# Editing a nanobody against a DUF3782 domain-containing protein

The target, a DUF3782 domain-containing protein from Bacteroidota: MDSNEVNEPYVPYGRPATFEQVWRMFQETDERFKETDKRFKETDKEIKELSRLFTTQWGKLVESLVEGDLIKLLRERGIKVDSTIQRRKGNLNGENFEFDIIAINGDEIVIVEVKTTLRVEDINYFHRKLWKSKDFMPEYKERKIYGAVAFITAEGAADRMAEKIGMFVIKATGNSSSIINKSGFKPKIF

The starting nanobody, numbered sequentially along its chain: QVQLQESGGGLVQAGGSLRLSCTVSGRTDDTFLAGWFRQAAGKGREFVAAMNLVAGKTYHTDSVKGRFTISKDSAKNTMYLQMNSLKPEDTAVYYCAHGLFEIGVDDPDDYSNWGQGTQVTVSS

This is the structural model for those sequences.
């Protein structure tokens, strides 16, 4: 009874289907499969493209959200930053560098790495970049340099590892961000 | 796999000098912190000196400041500890160690690879 709702042809009760009736059903089903398969392939390509675009725009949104809260968050933790710089880029002796967000005052800077998903390998890479920061940006050579990571989610123990190394840990939500380091956390100077 | 081998230990008179070497084999591209520790008989491992291999910054425990110098020869993948004005209390097994991060330079638990040690004995 309900079997006819799934686009199967109906055969009257009490009569076996003829070979011709079955063959016609296969032919019609085969044509529908070919068209359906083509639409799935086109849809899959569109979904992959939209996913890539969403991930890119999502990363930019997270960076903007974190930047918008950053001065308040750091001041609450005792670092009296008064301005931010986004996407500080340069080249030193053929080595390209980029820092996502830098929060600054006259004595101190906080370099922030932003990820949608924070992984341990991101910590390794960012840790090295922090220790090279005075070489990349000699105008900050006399400043106290702190590090921070900001993310929506962390895989494994990446957030705990960042804290153990002495970085601020900033968790972003859909509409705000917060520093989630333990009570008594003291940031490392890089 | 990273392997560390110390050399240059031995017996020396008080006031003398020794240079310890730490030769590194295997993949070392991820090494960030290099350090020297020592262990006297019946004691735990004591921090001696360390070098941040990226920034070039060096650290020494107070009891060896001005007497010991940590250095590196990048071409030979070798770290050195120059020990001058040696005292009997410097007698210990000396270990070199490598770490992937600078968390704390003086905590052995923050170093991931260790050598087997070389004995230094300073006689009075």
């Amino acid at each position: 009874m309900d079997s006819n709702e799934v686009n199967e042809p109906y055969v009257p009760y009490g009569r076996p289907a003829t070979f011709e009736q079955v063959w016609r059903m296969f032919q019609e089903t085969d044509e529908r499969f070919k068209e359906t398969d083509k639409r799935f392939k086109e849809t899959d390509k569109e979904i992959k493209e939209l996913s890539r675009l969403f991930t890119t725009q999502w990363g930019k949104l997270v960076e903007s959200l974190v930047e918008g809260d950053l001065i308040k968050l750091l001041r609450e933790r005792g670092i009296k930053v008064d301005s931010t710089i986004q996407r500080r880029k340069g080249n030193l002796n053929g080595e390209n560098f980029e820092f996502d967000i830098i929060a600054i005052n006259g004595d101190e800077i906080v370099i922030v790495e932003v990820k949608t998903t924070l992984r341990v390998e991101d910590i390794n890479y960012f840790h090295r970049k922090l220790w090279k920061s005075k070489d990349f940006m000699p105008e900050y050579k006399e400043r106290k340099i702190y590090g921070a990571v900001a993310f929506i989610t962390a895989e494994g123990a990446a957030d705990r590892m960042a804290e153990k190394i002495g970085m601020f840990v900033i968790k972003a939500t859909g509409n705000s961000s917060s520093i989630i380091n333990k009570s008594g956390f003291k940031p490392k100077i890089f | 796999q990273v392997q560390l081998q110390e050399s240059g230990g031995g017996l020396v008179q008080a006031g003398g000098s020794l240079r310890l070497s730490c030769t590194v084999s295997g993949r070392t591209d991820d090494t960030f912190l290099a350090g020297w520790f020592r262990q006297a008989a019946g004691k735990g491992r004591e921090f001696v000196a360390a070098m941040n291999l990226v920034a070039g910054k060096t650290y020494h425990t107070d009891s060896v400041k001005g007497r010991f110098t940590i250095s590196k020869d990048s071409a030979k993948n070798t770290m050195y500890l120059q020990m001058n004005s040696l005292k009997p209390e410097d007698t210990a097994v000396y270990y070199c160690a490598h770490g992937l991060f600078e968390i704390g330079v003086d905590d052995p638990d923050d170093y991931s690879n260790w050598g087997q040690g070389t004995q230094v004995t300073v006689s009075s």

All structures and binding outcomes here are computed predictions, and none has been tested by experiment.

## Design 1: Glu102 to Asn

Against the starting nanobody, our first template, the Glu102 to Asn variant loses heavily on predicted affinity. In the template, Glu102 of CDR3 forms a salt bridge with the target's Lys188, rests against Trp131 and makes a backbone hydrogen bond to His127. Asparagine is shorter and neutral, and the variant has no reliable binding pose. Losing the charge, the reach or both is a likely cause.

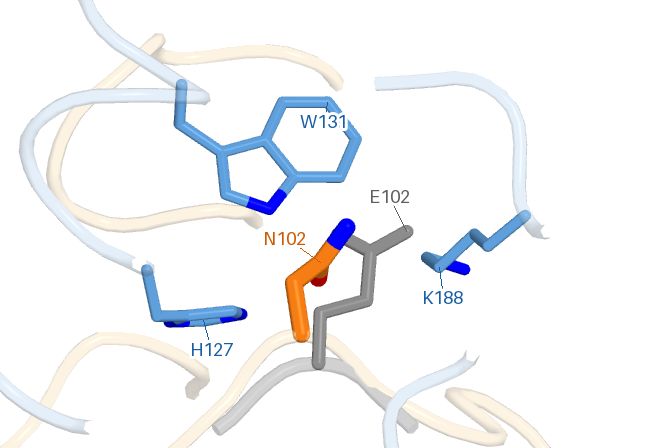
Glu102 to Asn, overlaid on the template's pose, with the old side chain in gray, the new one in orange and the target's His127, Trp131 and Lys188 in blue. The close-ups each come from a single predicted structure, whose polar contacts are dashed; some don't hold up in repeat predictions, and the text doesn't count them.

## Design 2: Phe32 to Val and Ile103 to Val

Predicted binding after Phe32 to Val and Ile103 to Val is stronger. In CDR1, Phe32 lies against the target's His127, Arg128 and Trp131, whereas valine reaches only His127. In CDR3, Val103 keeps the contacts that isoleucine makes with the target's Lys164 and Ile165. Smaller hydrophobic side chains may let the loops settle more easily against the target's helices, but neither edit can be credited separately. This design becomes the template.

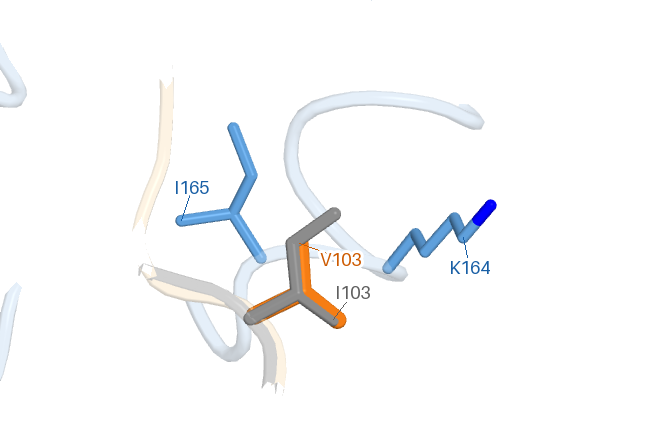
Ile103 to Val beside the target's Lys164 and Ile165.

## Design 3: Asn52 to Arg and Asp110 to Gly

The sequence containing Asn52 to Arg and Asp110 to Gly is predicted to bind the target far more loosely. Asn52 of CDR2 sits against the target's Trp131, and Asp110 of CDR3 forms a salt bridge with its Lys164. Arginine brings bulk and positive charge to an already basic surface, while glycine removes the acid. Either could explain why no convincing pose emerges, and both are discarded.

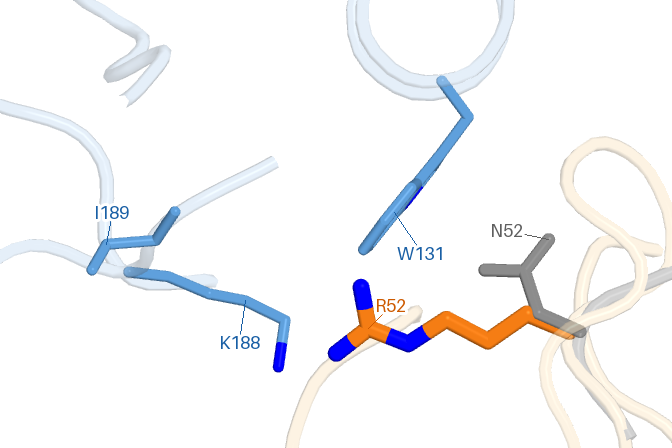
Asn52 to Arg, overlaid on the template's pose, with the target's Trp131, Lys188 and Ile189.

## Design 4: Asp110 to Trp

With Asp110 to Trp in place, the binder is expected to underperform the template by a wide margin. A large, neutral ring cannot replace aspartate's salt bridge to the target's Lys164, and it may also be hard to accommodate. The variant cannot be placed on the target with confidence, so Asp110 stays.

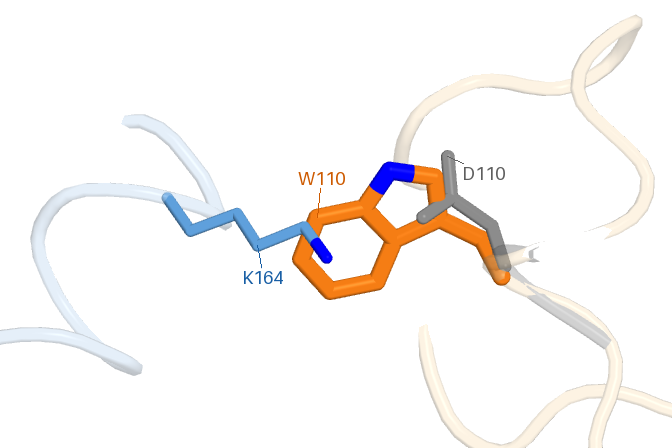
Asp110 to Trp, overlaid on the template's pose, near the target's Lys164.

## Design 5: Thr31 to Gly

After Thr31 to Gly, the computed affinity for the target is about the same. This CDR1 position makes a backbone hydrogen bond to the target's Arg128 with either residue, which suggests that the threonine side chain adds little. Elsewhere, the binder's Glu102 loses its backbone hydrogen bond to the target's His127, at no evident net cost. The template keeps Thr31.

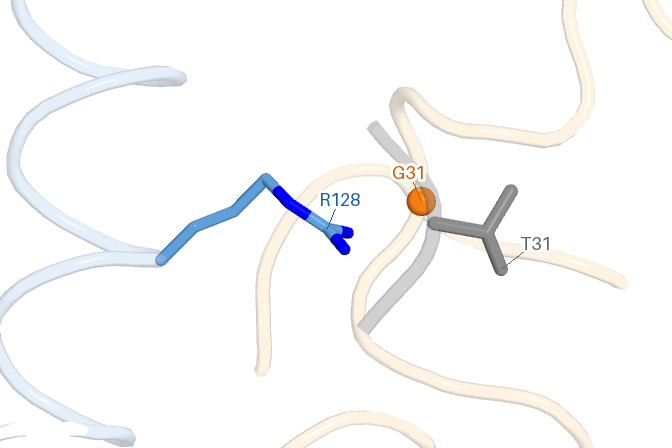
Thr31 to Gly beside the target's Arg128.

## Design 6: Asn52 to Phe

Against the template, the Asn52 to Phe variant loses badly on predicted affinity. An aromatic ring might seem a natural partner for the target's Trp131, which Asn52 touches, yet the variant finds no dependable pose. The space beside Trp131 may be too tight for a large residue, a reading that also fits arginine in design 3. Asn52 is retained.

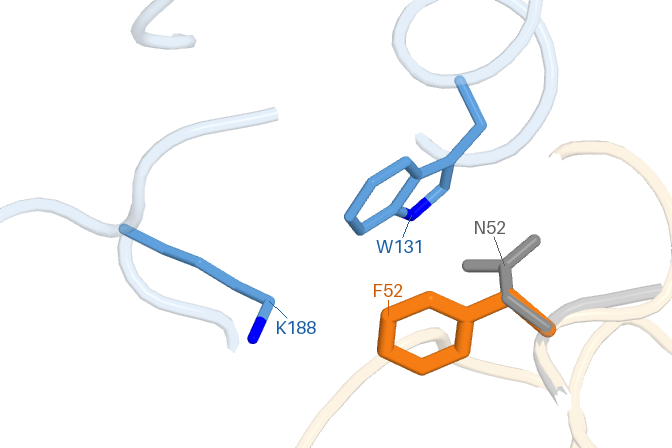
Asn52 to Phe, overlaid on the template's pose, with the target's Trp131 and Lys188.

## Design 7: Lys57 to Ile and Asp110 to Asn

Modelled binding after Lys57 to Ile and Asp110 to Asn is weaker. Lys57 of CDR2 only grazes the target's Trp131, whereas Ile57 lies against Arg128, with the nanobody in a different pose. Asn110 has aspartate's shape without its charge, and the salt bridge to the target's Lys164 gives way to no lasting contact. That loss plausibly contributes, but two edits and a changed pose leave the cause uncertain. Neither edit is kept.

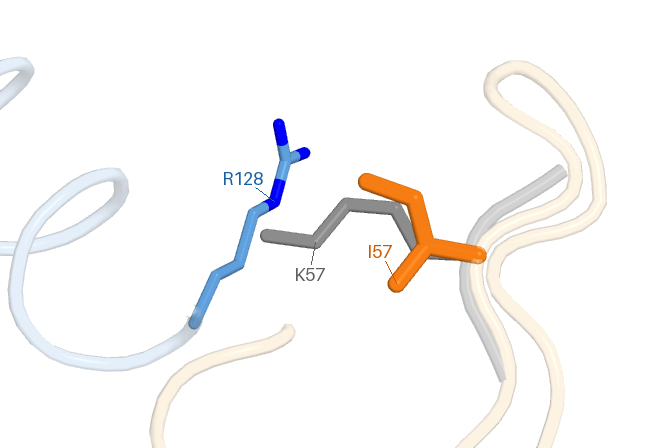
Lys57 to Ile near the target's Arg128, with the template overlaid on the new pose.

## Design 8: Leu100 to Gly

The sequence containing Leu100 to Gly is predicted to bind much more loosely, and its pose is unresolved. Leu100 of CDR3 merely brushes the target's Asn124 and His127, so direct contacts hardly explain the result. Leucine may instead support the loop that presents Phe101 and Glu102, which a flexible glycine could loosen. Leu100 stays.

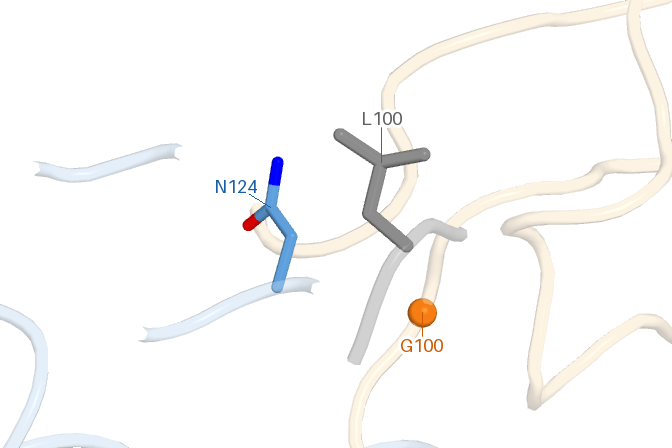
Leu100 to Gly, overlaid on the template's pose, near the target's Asn124.

## Design 9: Phe101 to Trp

With Phe101 to Trp in place, the binder falls far short of the template in predicted binding. Phe101 of CDR3 nestles among the target's Ile123, Asn124, His127, Met161 and Ile165, a partly hydrophobic site on its helices. Tryptophan is also aromatic, but yields no trustworthy pose. Its larger double ring probably overfills the site, and the template keeps phenylalanine.

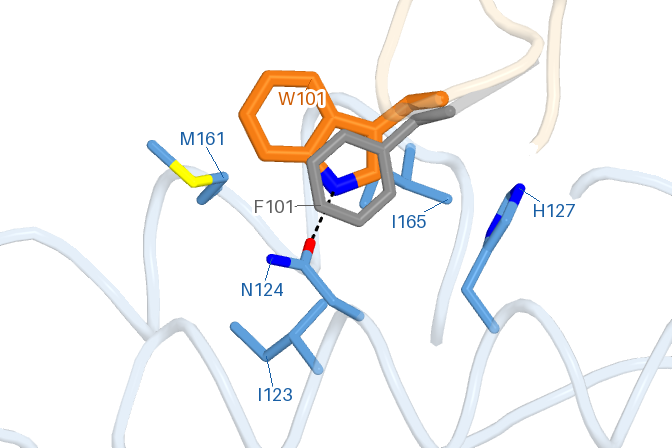
Phe101 to Trp among the target's Ile123, Asn124, His127, Met161 and Ile165.

## Design 10: Asp109 to Glu

After Asp109 to Glu, the predicted affinity for the target is higher. Neither acid makes a steady target contact from this CDR3 position. Elsewhere, the binder's Val32 gains contact with the target's Arg128, so the edit may act indirectly by adjusting how the loops sit, although the contacts do not show how. This design becomes the template.

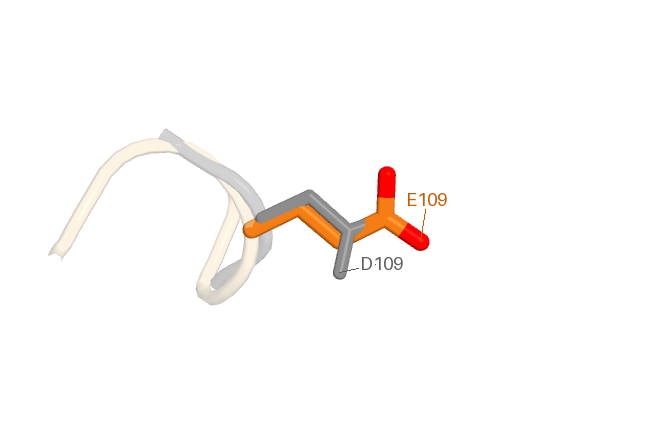
Asp109 to Glu, with no target residue close enough to be drawn.

## Design 11: Asp110 to Trp, with Glu109 present

Against the new template, the Asp110 to Trp variant loses heavily on computed affinity. As in design 4, the edit removes the salt bridge to the target's Lys164 and leaves no credible pose. The neighboring Glu109 apparently cannot stand in for the missing acid, and Asp110 remains.

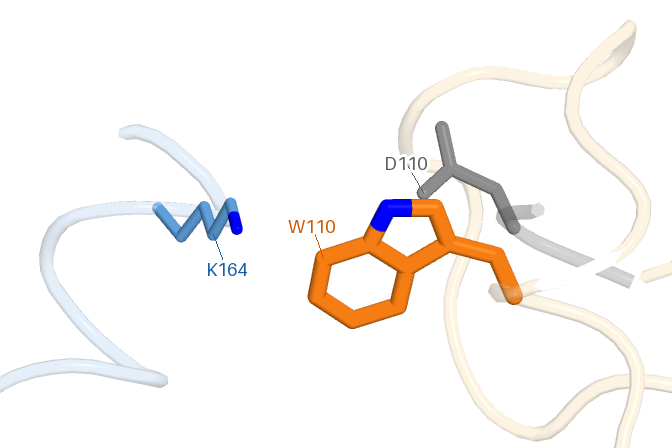
Asp110 to Trp beside the target's Lys164.

## Design 12: Asp30 to Asn

Predicted binding after Asp30 to Asn is stronger. Both residues make a backbone hydrogen bond from CDR1 to the target's Asn124, while the binder's Phe101 now also reaches the target's Val120. Removing a negative charge while keeping the side chain's size may allow slightly better seating, though that link is an inference. Evidently not every acid helps against this basic surface. Asn30 joins the template.

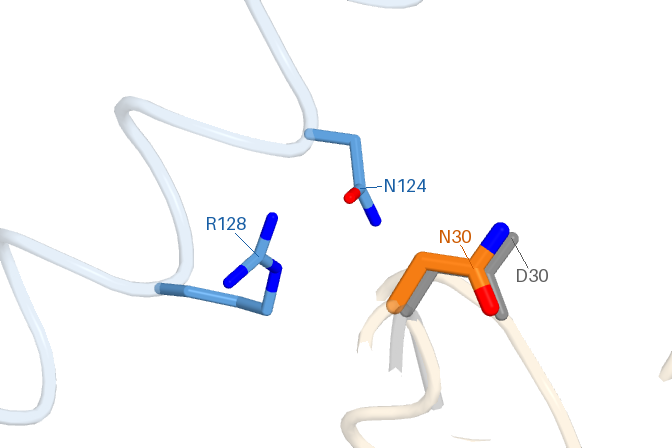
Asp30 to Asn near the target's Asn124 and Arg128.

## Design 13: Glu102 to Asp and Val103 to Ile

The sequence containing Glu102 to Asp and Val103 to Ile is expected to bind far more loosely. Asp102 keeps the salt bridge to the target's Lys188 and the contact with Trp131, but the backbone hydrogen bond is now to Lys188 instead of His127. Ile103 touches the target's Lys164 and Ile165, as valine does.

The shorter acid may pull the loop out of position, or the larger isoleucine may crowd it, and the two effects cannot be separated. The His127 bond is unlikely to be the whole explanation, since design 5 loses it without evident harm. Both edits are dropped.

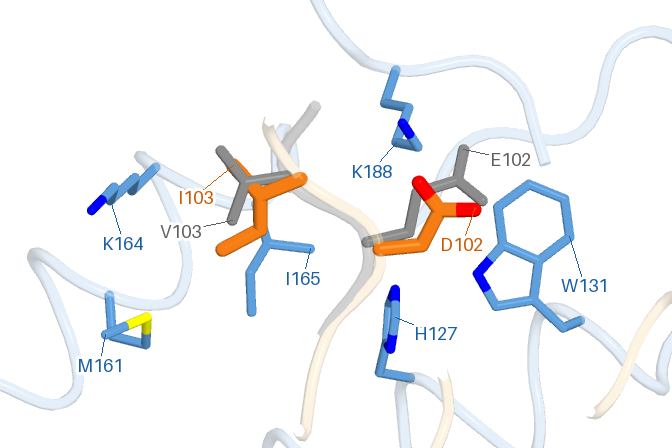
Glu102 to Asp and Val103 to Ile, with the target's His127, Trp131, Met161, Lys164, Ile165 and Lys188.

## Design 14: Val103 to Trp

With Val103 to Trp in place, the binder greatly underperforms the template in the predictions. Valine fits against the target's Lys164 and Ile165, whereas tryptophan gives no well-defined pose. Together with designs 2 and 13, this suggests that the position has room only for a compact side chain. Val103 stays.

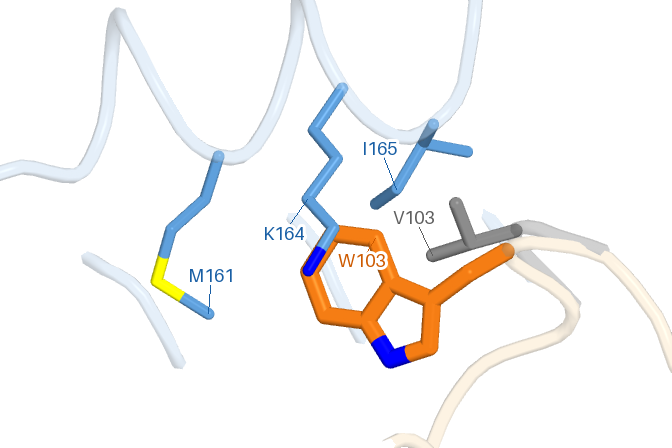
Val103 to Trp near the target's Met161, Lys164 and Ile165.

## Design 15: Asp110 to Glu

After Asp110 to Glu, the modelled affinity is lower. The salt bridge to the target's Lys164 survives, so the contacts alone do not explain the decline. Glutamate's extra methylene may worsen the geometry or add flexibility that binding must restrain. The template keeps Asp110.

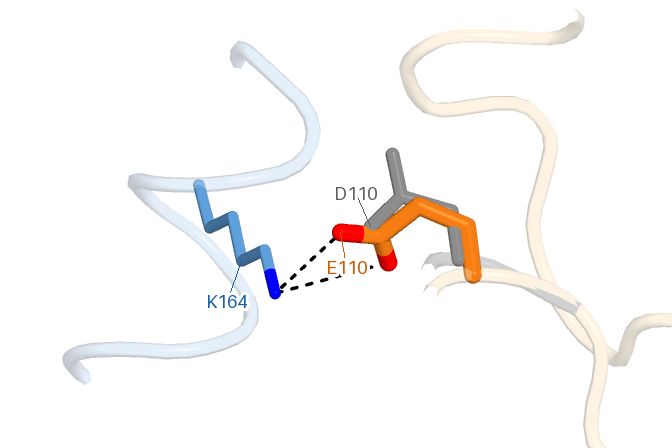
Asp110 to Glu beside the target's Lys164.

## The final design and what the target wants

The best sequence is design 12, which carries Asp30 to Asn, Phe32 to Val, Ile103 to Val and Asp109 to Glu: QVQLQESGGGLVQAGGSLRLSCTVSGRTDNTVLAGWFRQAAGKGREFVAAMNLVAGKTYHTDSVKGRFTISKDSAKNTMYLQMNSLKPEDTAVYYCAHGLFEVGVDDPEDYSNWGQGTQVTVSS

It is predicted to bind far better than the starting nanobody, although confidence in its modelled interface is only moderate.

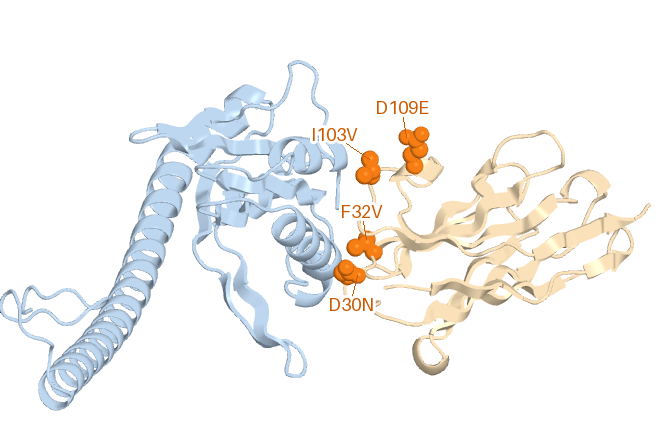
The final complex, with the target in pale blue, the binder in pale orange and the side chains that differ from the start as orange spheres.

The predictions favor a binder whose CDR3 carries the interface. Phe101 fills the site around the target's Val120, Ile123, Met161 and Ile165, with a compact Val103 alongside and Leu100 probably supporting the loop. Two acids meet target lysines, and their length appears to matter as well as their charge: glutamate at 102 for Lys188, and aspartate at 110 for Lys164. Just outside the contact area, glutamate is preferred at 109.

In the other loops, the predictions favor modest side chains. In CDR1, Asp29 and the neutral Asn30 make backbone hydrogen bonds to the target's Arg128 and Asn124, and Val32 lies against His127 and Arg128. In CDR2, Asn52, Val54 and Ala55 rest on the target's Trp131. The edits to avoid are those that put large side chains at binder position 52, tryptophan at 101, 103 or 110, or glycine at 100, and those that remove the charge at 102 or 110.